# Side-chain swaps in a nanobody against a Scenedesmaceae deaminase-domain protein

The target is a CMP/dCMP-type deaminase domain-containing protein from Scenedesmaceae.

Target sequence: MHPQFRSKVMFACFTAETSFSFASAGDHTDTPSCCAERNLLAAWVARASRAGVPRHQVVHWVRRKAGGSITVWRHLADGSLGVSVPCVVCKAALARFDLRVTCMVAPGQWYCGRLTEPGAPTAKATSAQRRFKFKS

Starting nanobody, numbered sequentially like the target: QVKLEESGGGLVQAGGSLRLSCAASGSTSSINSMGWFRQAPGKEREFVADILLKIGSTYYADSVKGRFTIYRDNYKNTVYLQMNSLKPEDTAVYYCNAFDTRSRTTYWGQGTQVTVSS

In silico complex, binder last:
């Protein structure tokens, strides 16, 4: 079997459209799952800027274009779906845009909702989160 | 409300094949994913397969990978589980499920019996 994917790849799309964003694949290392979500948000912030949206309105404009929610999924090396809970950095970014998130939390089990509400799945730590474990 | 109806179960000899169907009805426009779990007598319900309806990506339990295929009919709210190279340990009640993002609820079918004889 020739794997179609050489590393785990995260994808995200807004509910209102089918466009995709990718984590950086340049070095094929485990990058935070958050790259797809942040890449998608950054692309739409740029679109808002090009459309002349005032800075204080950008978050609302992007949320409206997204339809208020985002789906996040991950392909494992064998091309199948995997757990796709956003990392702590992407969680913060999605919260700033007040987006509901649909993601896989266990095989065949999905979550939908804001990541800041009770019962939301726990975000995985990044390098920055590892720095905090001696302070907590 | 989402209702799920399974069909296609039955008795089959080891090495044989069956195709299960699960038809979703009701308020189906916000269904994110559909999938299959199974439960053998005296055992916990276990994951079999899942499909993310928006893009068609699939996920399988290791015990069925390469033998089972989940797919959807885009003209109906129906997913199928093609089960090939069946083994006696595949004997179980197979349950369809669907996750709906509007209600944030997983809906379950009533199950269909699959029996694989040696």
């Amino acid at each position: 079997m020739h794997p179609q994917f050489r590393s785990k790849v995260m994808f995200a799309c807004f509910t209102a459209e089918t466009s995709f964003s990718f984590a950086s694949a340049g070095d094929h290392t485990d990058t935070p799952s958050c790259c797809a979500e942040r890449n998608l948000l950054a692309a739409w912030v740029a679109r808002a800027s090009r459309a002349g949206v005032p800075r204080h309105q950008v978050v609302h404009w992007v949320r409206r274009k997204a339809g208020g929610s985002i789906t996040v999924w991950r392909h494992l090396a064998d091309g199948s779906l995997g757990v796709s809970v956003p990392c702590v950095v992407c969680k913060a970014a999605l919260a700033r845009f007040d987006l509901r998130v649909t993601c896989m939390v266990a095989p065949g089990q999905w979550y939908c909702g804001r990541l800041t509400e009770p019962g939301a799945p726990t975000a995985k730590a990044t390098s920055a989160q590892r720095r905090f474990k001696f302070k907590s | 409300q989402v209702k799920l109806e399974e069909s296609g179960g039955g008795l089959v000899q080891a090495g044989g094949s069956l195709r299960l169907s699960c038809a979703a009805s009701g308020s189906t426009s916000s269904i994110n994913s559909m999938g299959w779990f199974r439960q053998a007598p005296g055992k916990e319900r276990e994951f079999v397969a899942d499909i993310l309806l928006k893009i068609g990506s699939t996920y399988y339990a290791d015990s069925v990978k390469g033998r089972f295929t989940i797919y959807r009919d885009n003209y109906k709210n129906t997913v199928y589980l093609q089960m090939n190279s069946l083994k006696p340990e595949d004997t179980a009640v197979y349950y369809c499920n669907a996750f709906d993002t509007r209600s944030r609820t997983t809906y379950w079918g009533q199950g269909t019996q699959v029996t694989v004889s040696s």

All structures and binding effects described here are computed predictions, not measurements.

## Round 1: I55Y

Following I55Y, the binder is predicted to hold the target less tightly than the parent sequence, the best design so far. In CDR2, I55 rests against the target's F20 and W73. Tyrosine keeps both partners, while the binder's K54 loses touch with target C13. The larger, more polar ring may fit this aromatic patch less well.

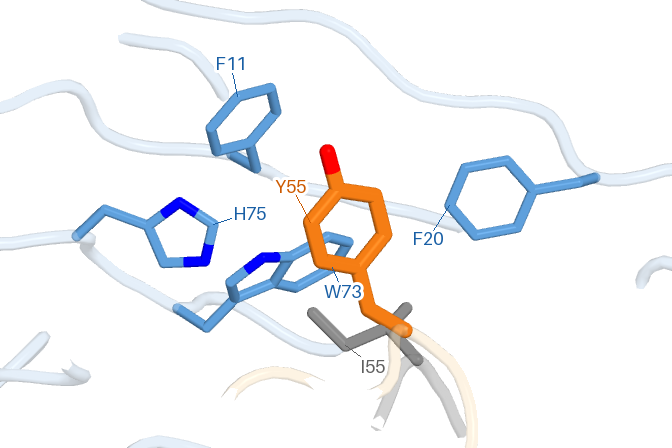
I55Y beside target F20 and W73, with the old side chain gray, the new one orange and target residues blue. Each close-up shows one of several predicted models, with close polar atoms joined by dashes; the text follows the consensus of the predictions, so the two can differ.

## Round 2: F99Y

The predicted outcome of F99Y is a loss. In CDR3, F99 lies along the target's strand residues W110, Y111 and C112. Tyrosine adds only a hydroxyl, yet the variant cannot be placed reliably, suggesting that a polar tip is unwelcome here.

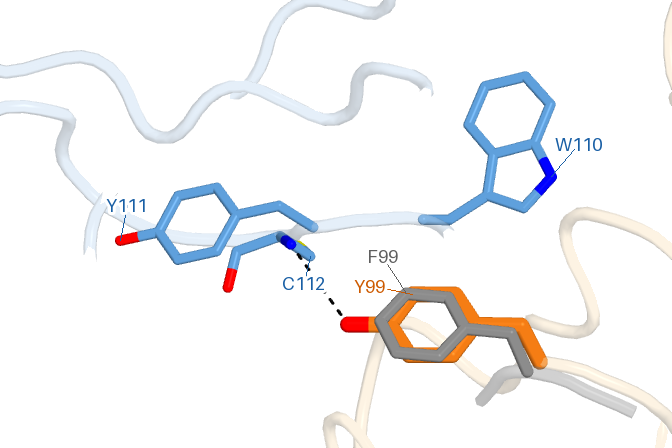
F99Y with target W110, Y111 and C112.

## Round 3: F99I

Once F99I is in the sequence, predicted affinity is far lower. No dependable binding arrangement emerges. Isoleucine is hydrophobic but short and branched, and probably cannot cover the target's W110 to C112 as a flat ring does.

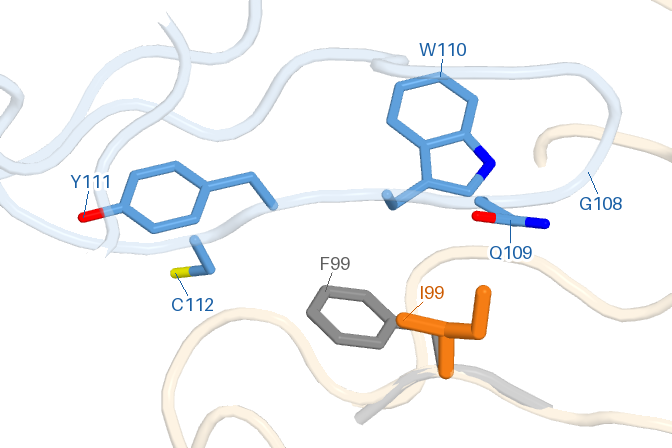
F99I overlaid on the parent's pose, near target W110, Y111 and C112.

## Round 4: K54R/I55G

With K54R/I55G, the binder is expected to bind much less tightly, and its position becomes uncertain. In the parent sequence, K54 touches target C13, and I55 meets target F20 and W73. Arginine preserves the charge, whereas glycine removes a hydrophobic side chain and may loosen CDR2. Their effects cannot be separated here.

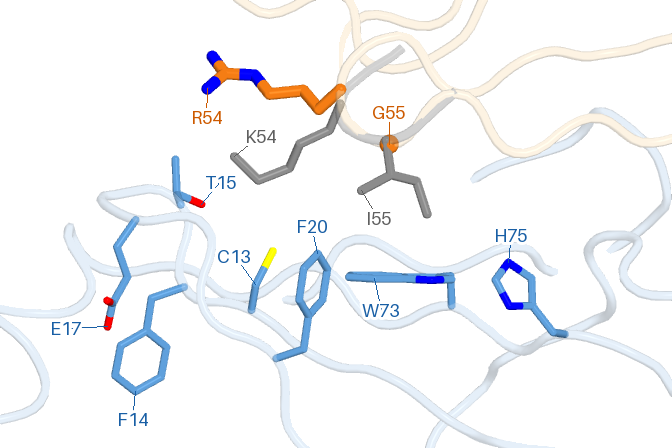
K54R/I55G overlaid on the parent's pose, near target C13, F20 and W73.

## Round 5: F99L

F99L brings a large predicted loss. Like isoleucine, leucine yields no trustworthy placement against the target's W110 to C112. Both aliphatic swaps fare worse than tyrosine, so the site seems to want an aromatic ring, preferably without a hydroxyl.

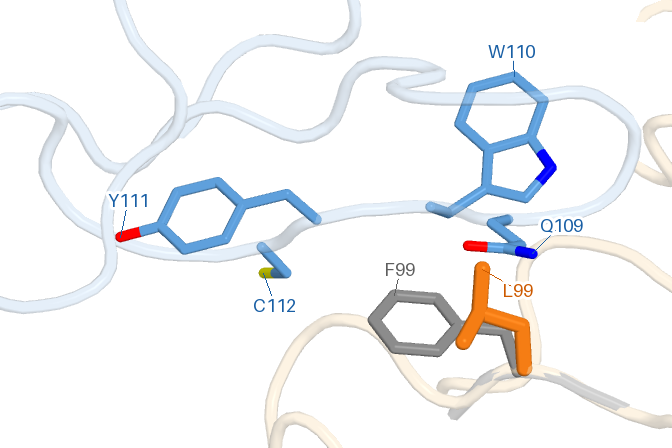
F99L overlaid on the parent's pose, near target W110, Y111 and C112.

## Round 6: D50W

With D50W in place, modelled affinity is lower. D50, in CDR2, touches target G108 and hydrogen-bonds to target W110. The nanobody now docks differently, and the new tryptophan finds no lasting partner. Its bulk and the missing hydrogen bond plausibly both disfavor the original arrangement.

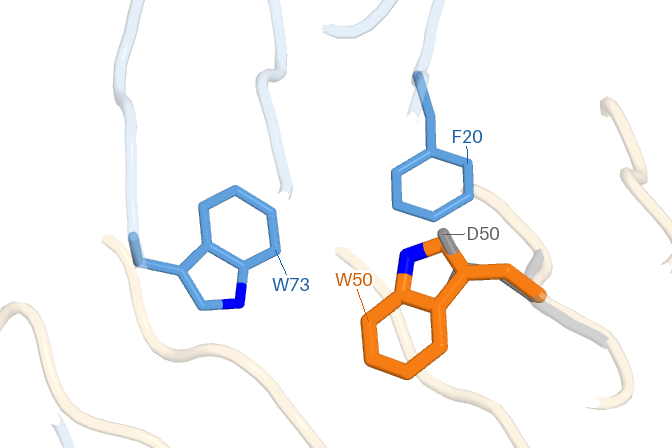
D50W with the old binder laid onto the new pose, showing target F20 and W73.

## Round 7: L52I

Following L52I, predicted binding is weaker. L52, in CDR2, nestles among the target's W73, L81 and W110, and isoleucine reaches the same residues. The contacts do not explain the loss, though branching closer to the backbone may spoil the fit.

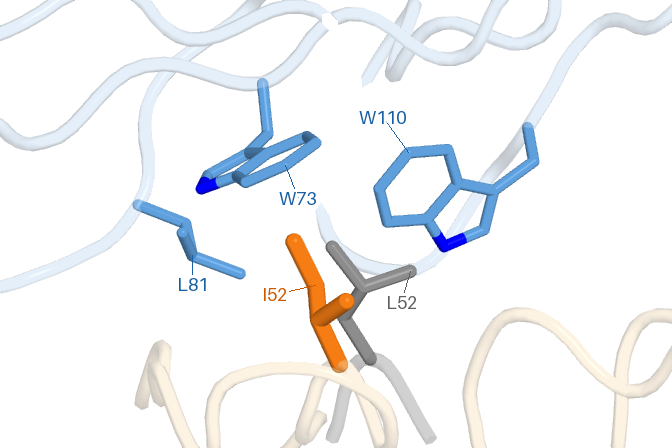
L52I among target W73, L81 and W110.

## Round 8: N32L/K54R

The computed outcome of N32L/K54R is a large loss. In the parent sequence, N32 of CDR1 leans on target T102 and W110, and K54 on target C13. The variant has no reliable placement. K54R also appears in round 4, but never alone, so neither swap can take the blame.

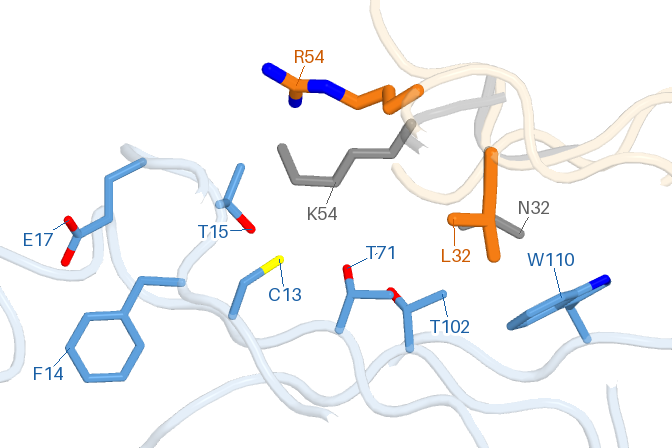
N32L/K54R overlaid on the parent's pose, near target C13, T102 and W110.

## Round 9: I55V

Once I55V is in the sequence, predicted affinity is about unchanged. Valine keeps target W73 and meets target F22 in place of F20. A smaller branched hydrophobe apparently serves this patch about equally well. The parent sequence keeps I55.

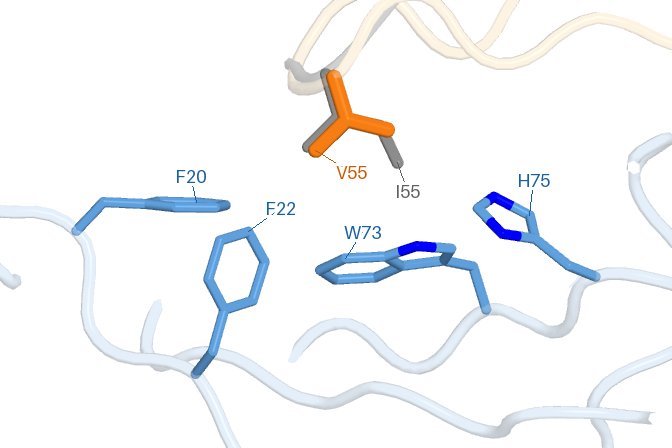
I55V with target F20, F22 and W73.

## Round 10: I55S/N97D

After I55S/N97D, the binder is expected to bind far less tightly, with no clear docking arrangement. Serine puts a small polar group where I55 meets target F20 and W73. Aspartate adds a charge in CDR3, where N97 only grazes target G108. Either could be costly.

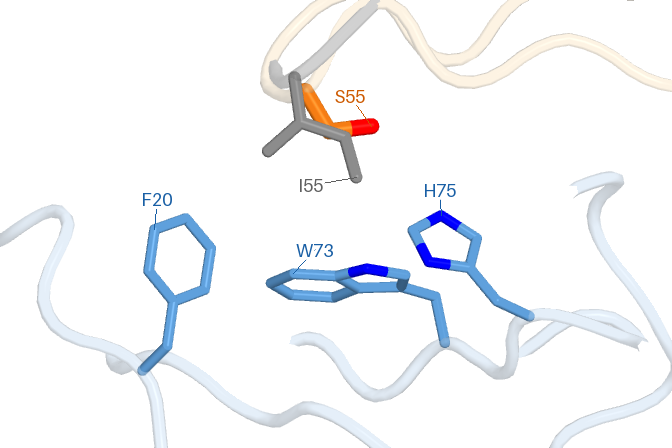
The I55S swap overlaid on the parent's pose, near target F20, W73 and H75.

## Round 11: L52T

L52T produces a large predicted loss, and the complex can no longer be modelled with confidence. Threonine branches early like isoleucine, but is also smaller and polar. It probably leaves the hydrophobic cluster of target W73, L81 and W110 poorly filled.

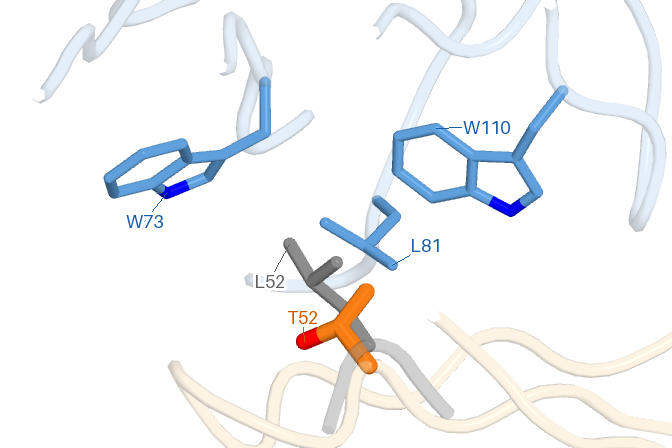
L52T overlaid on the parent's pose, among target W73, L81 and W110.

## Round 12: T101M

With T101M, computed affinity is lower. T101, in CDR3, touches target C112, and methionine keeps that contact while also reaching target T102. The contacts alone do not account for the decline, although immobilizing a long, flexible side chain may cost more than it returns.

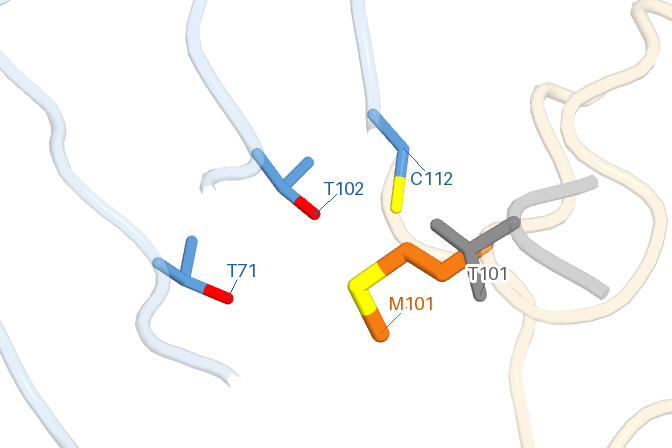
T101M with target T71, T102 and C112.

## Round 13: N32Y

Following N32Y, predicted binding is much weaker. Tyrosine replaces the small amide beside target T102 and W110, and the nanobody's placement becomes doubtful. The long ring with its polar tip may be hard to accommodate there.

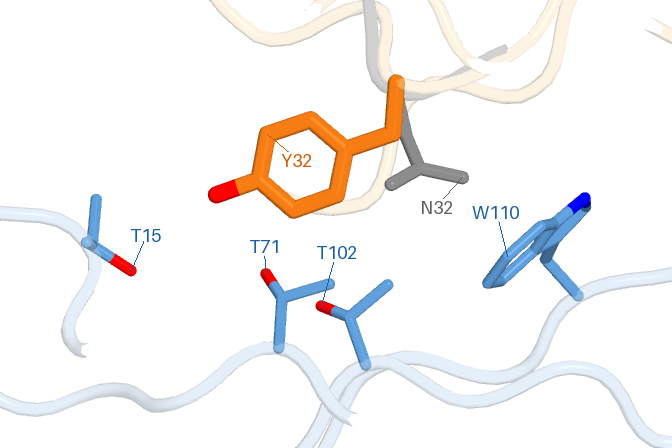
N32Y overlaid on the parent's pose, near target T71, T102 and W110.

## Round 14: N32F/L52M

The predicted outcome of N32F/L52M is an improvement, and this variant becomes the parent sequence. F32 keeps target T102 and W110 and adds target T71. M52 retains target W73, L81 and W110, while the binder's K54 leaves target C13.

Unbranched methionine may mold to the cluster better than isoleucine or threonine. The contrast with N32Y hints that tyrosine's hydroxyl is the obstacle, but position 52 differs too, so the credit belongs to the pair.

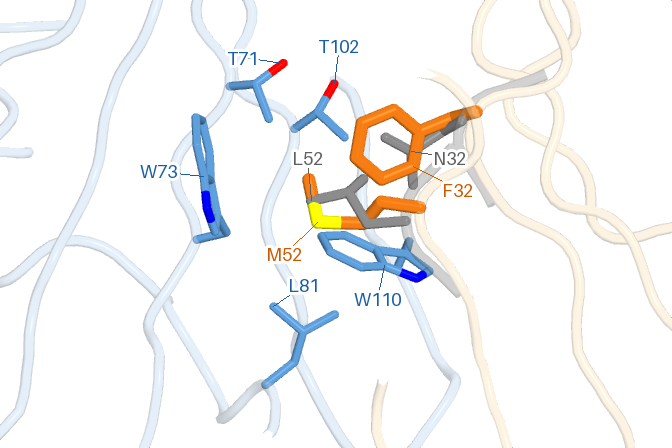
N32F/L52M with target T71, W73, L81, T102 and W110.

## Round 15: Y59L

Once Y59L is added, predicted affinity is far higher, and the swap is carried forward. In the parent sequence, Y59 of CDR2 touches target S80, L81, M104 and P107. Leucine gives up polar S80 and keeps the nonpolar partners. Elsewhere, the binder's I55 regains target F20, and its K54 loses a hydrogen bond to the backbone of target T15. A compact hydrophobe may let CDR2 settle more snugly.

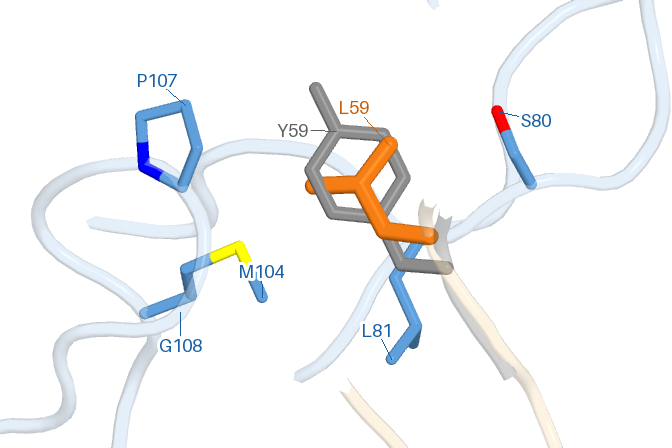
Y59L with target S80, L81, M104 and P107.

## Round 16: T58L

With T58L, the binder is predicted to bind about as tightly as the parent sequence, which keeps T58. Either CDR2 residue hydrogen-bonds to target L81 backbone to backbone, which likely explains the tolerance. The binder's I55 loses target F20 without evident cost.

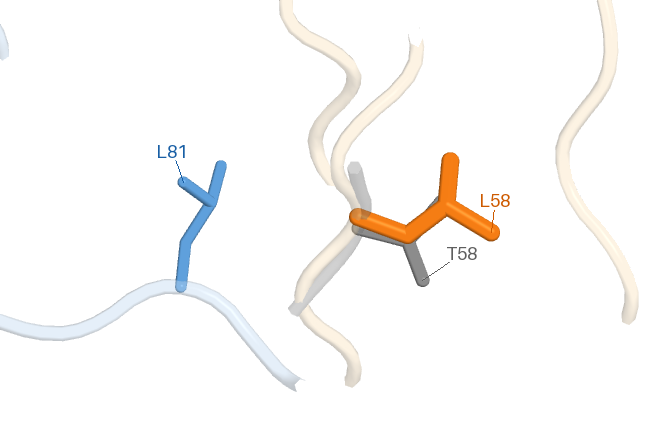
T58L beside target L81.

## The resulting design

The best design carries N32F/L52M/Y59L. It has a confidently modelled interface and is predicted to bind far better than the starting nanobody.

Final sequence: QVKLEESGGGLVQAGGSLRLSCAASGSTSSIFSMGWFRQAPGKEREFVADIMLKIGSTLYADSVKGRFTIYRDNYKNTVYLQMNSLKPEDTAVYYCNAFDTRSRTTYWGQGTQVTVSS

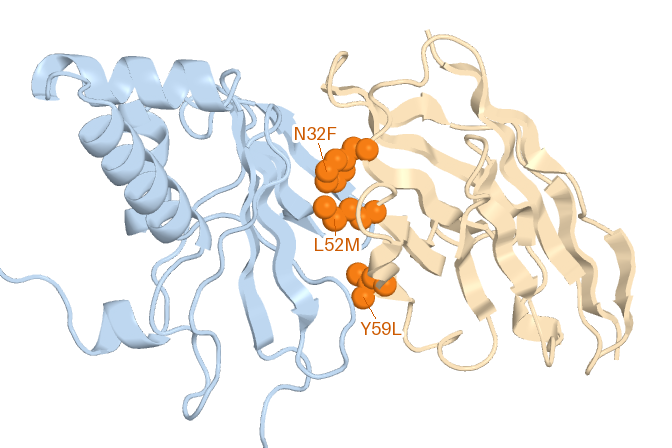
The final complex, with the target pale blue, the binder pale orange and the changed side chains as orange spheres.

## What this target wants

The predictions favor well-fitted nonpolar side chains around the target's W73, L81 and W110. On the binder, that means leucine at 59 against target L81, M104 and P107, phenylalanine at 32 paired with methionine at 52, and isoleucine or valine at 55. Position 99 prefers phenylalanine to every alternative tried.

Polar contacts accompany this core. The binder's D50 and S33 hydrogen-bond to target W110, and its S57 to target H75, while its K65 and R104 form salt bridges with target D78 and E117, respectively. Of these binder residues, only D50 is tested. Position 58 contributes through its backbone and accepts threonine or leucine.

The predictions disfavor tyrosine at binder positions 32, 55, 59 and 99, aliphatic residues at 99, early branching at 52, tryptophan at 50 and methionine at 101. Glycine or serine at 55 is suspect, though each is seen only alongside another swap. Overall, they favor matching shape over adding bulk or contacts.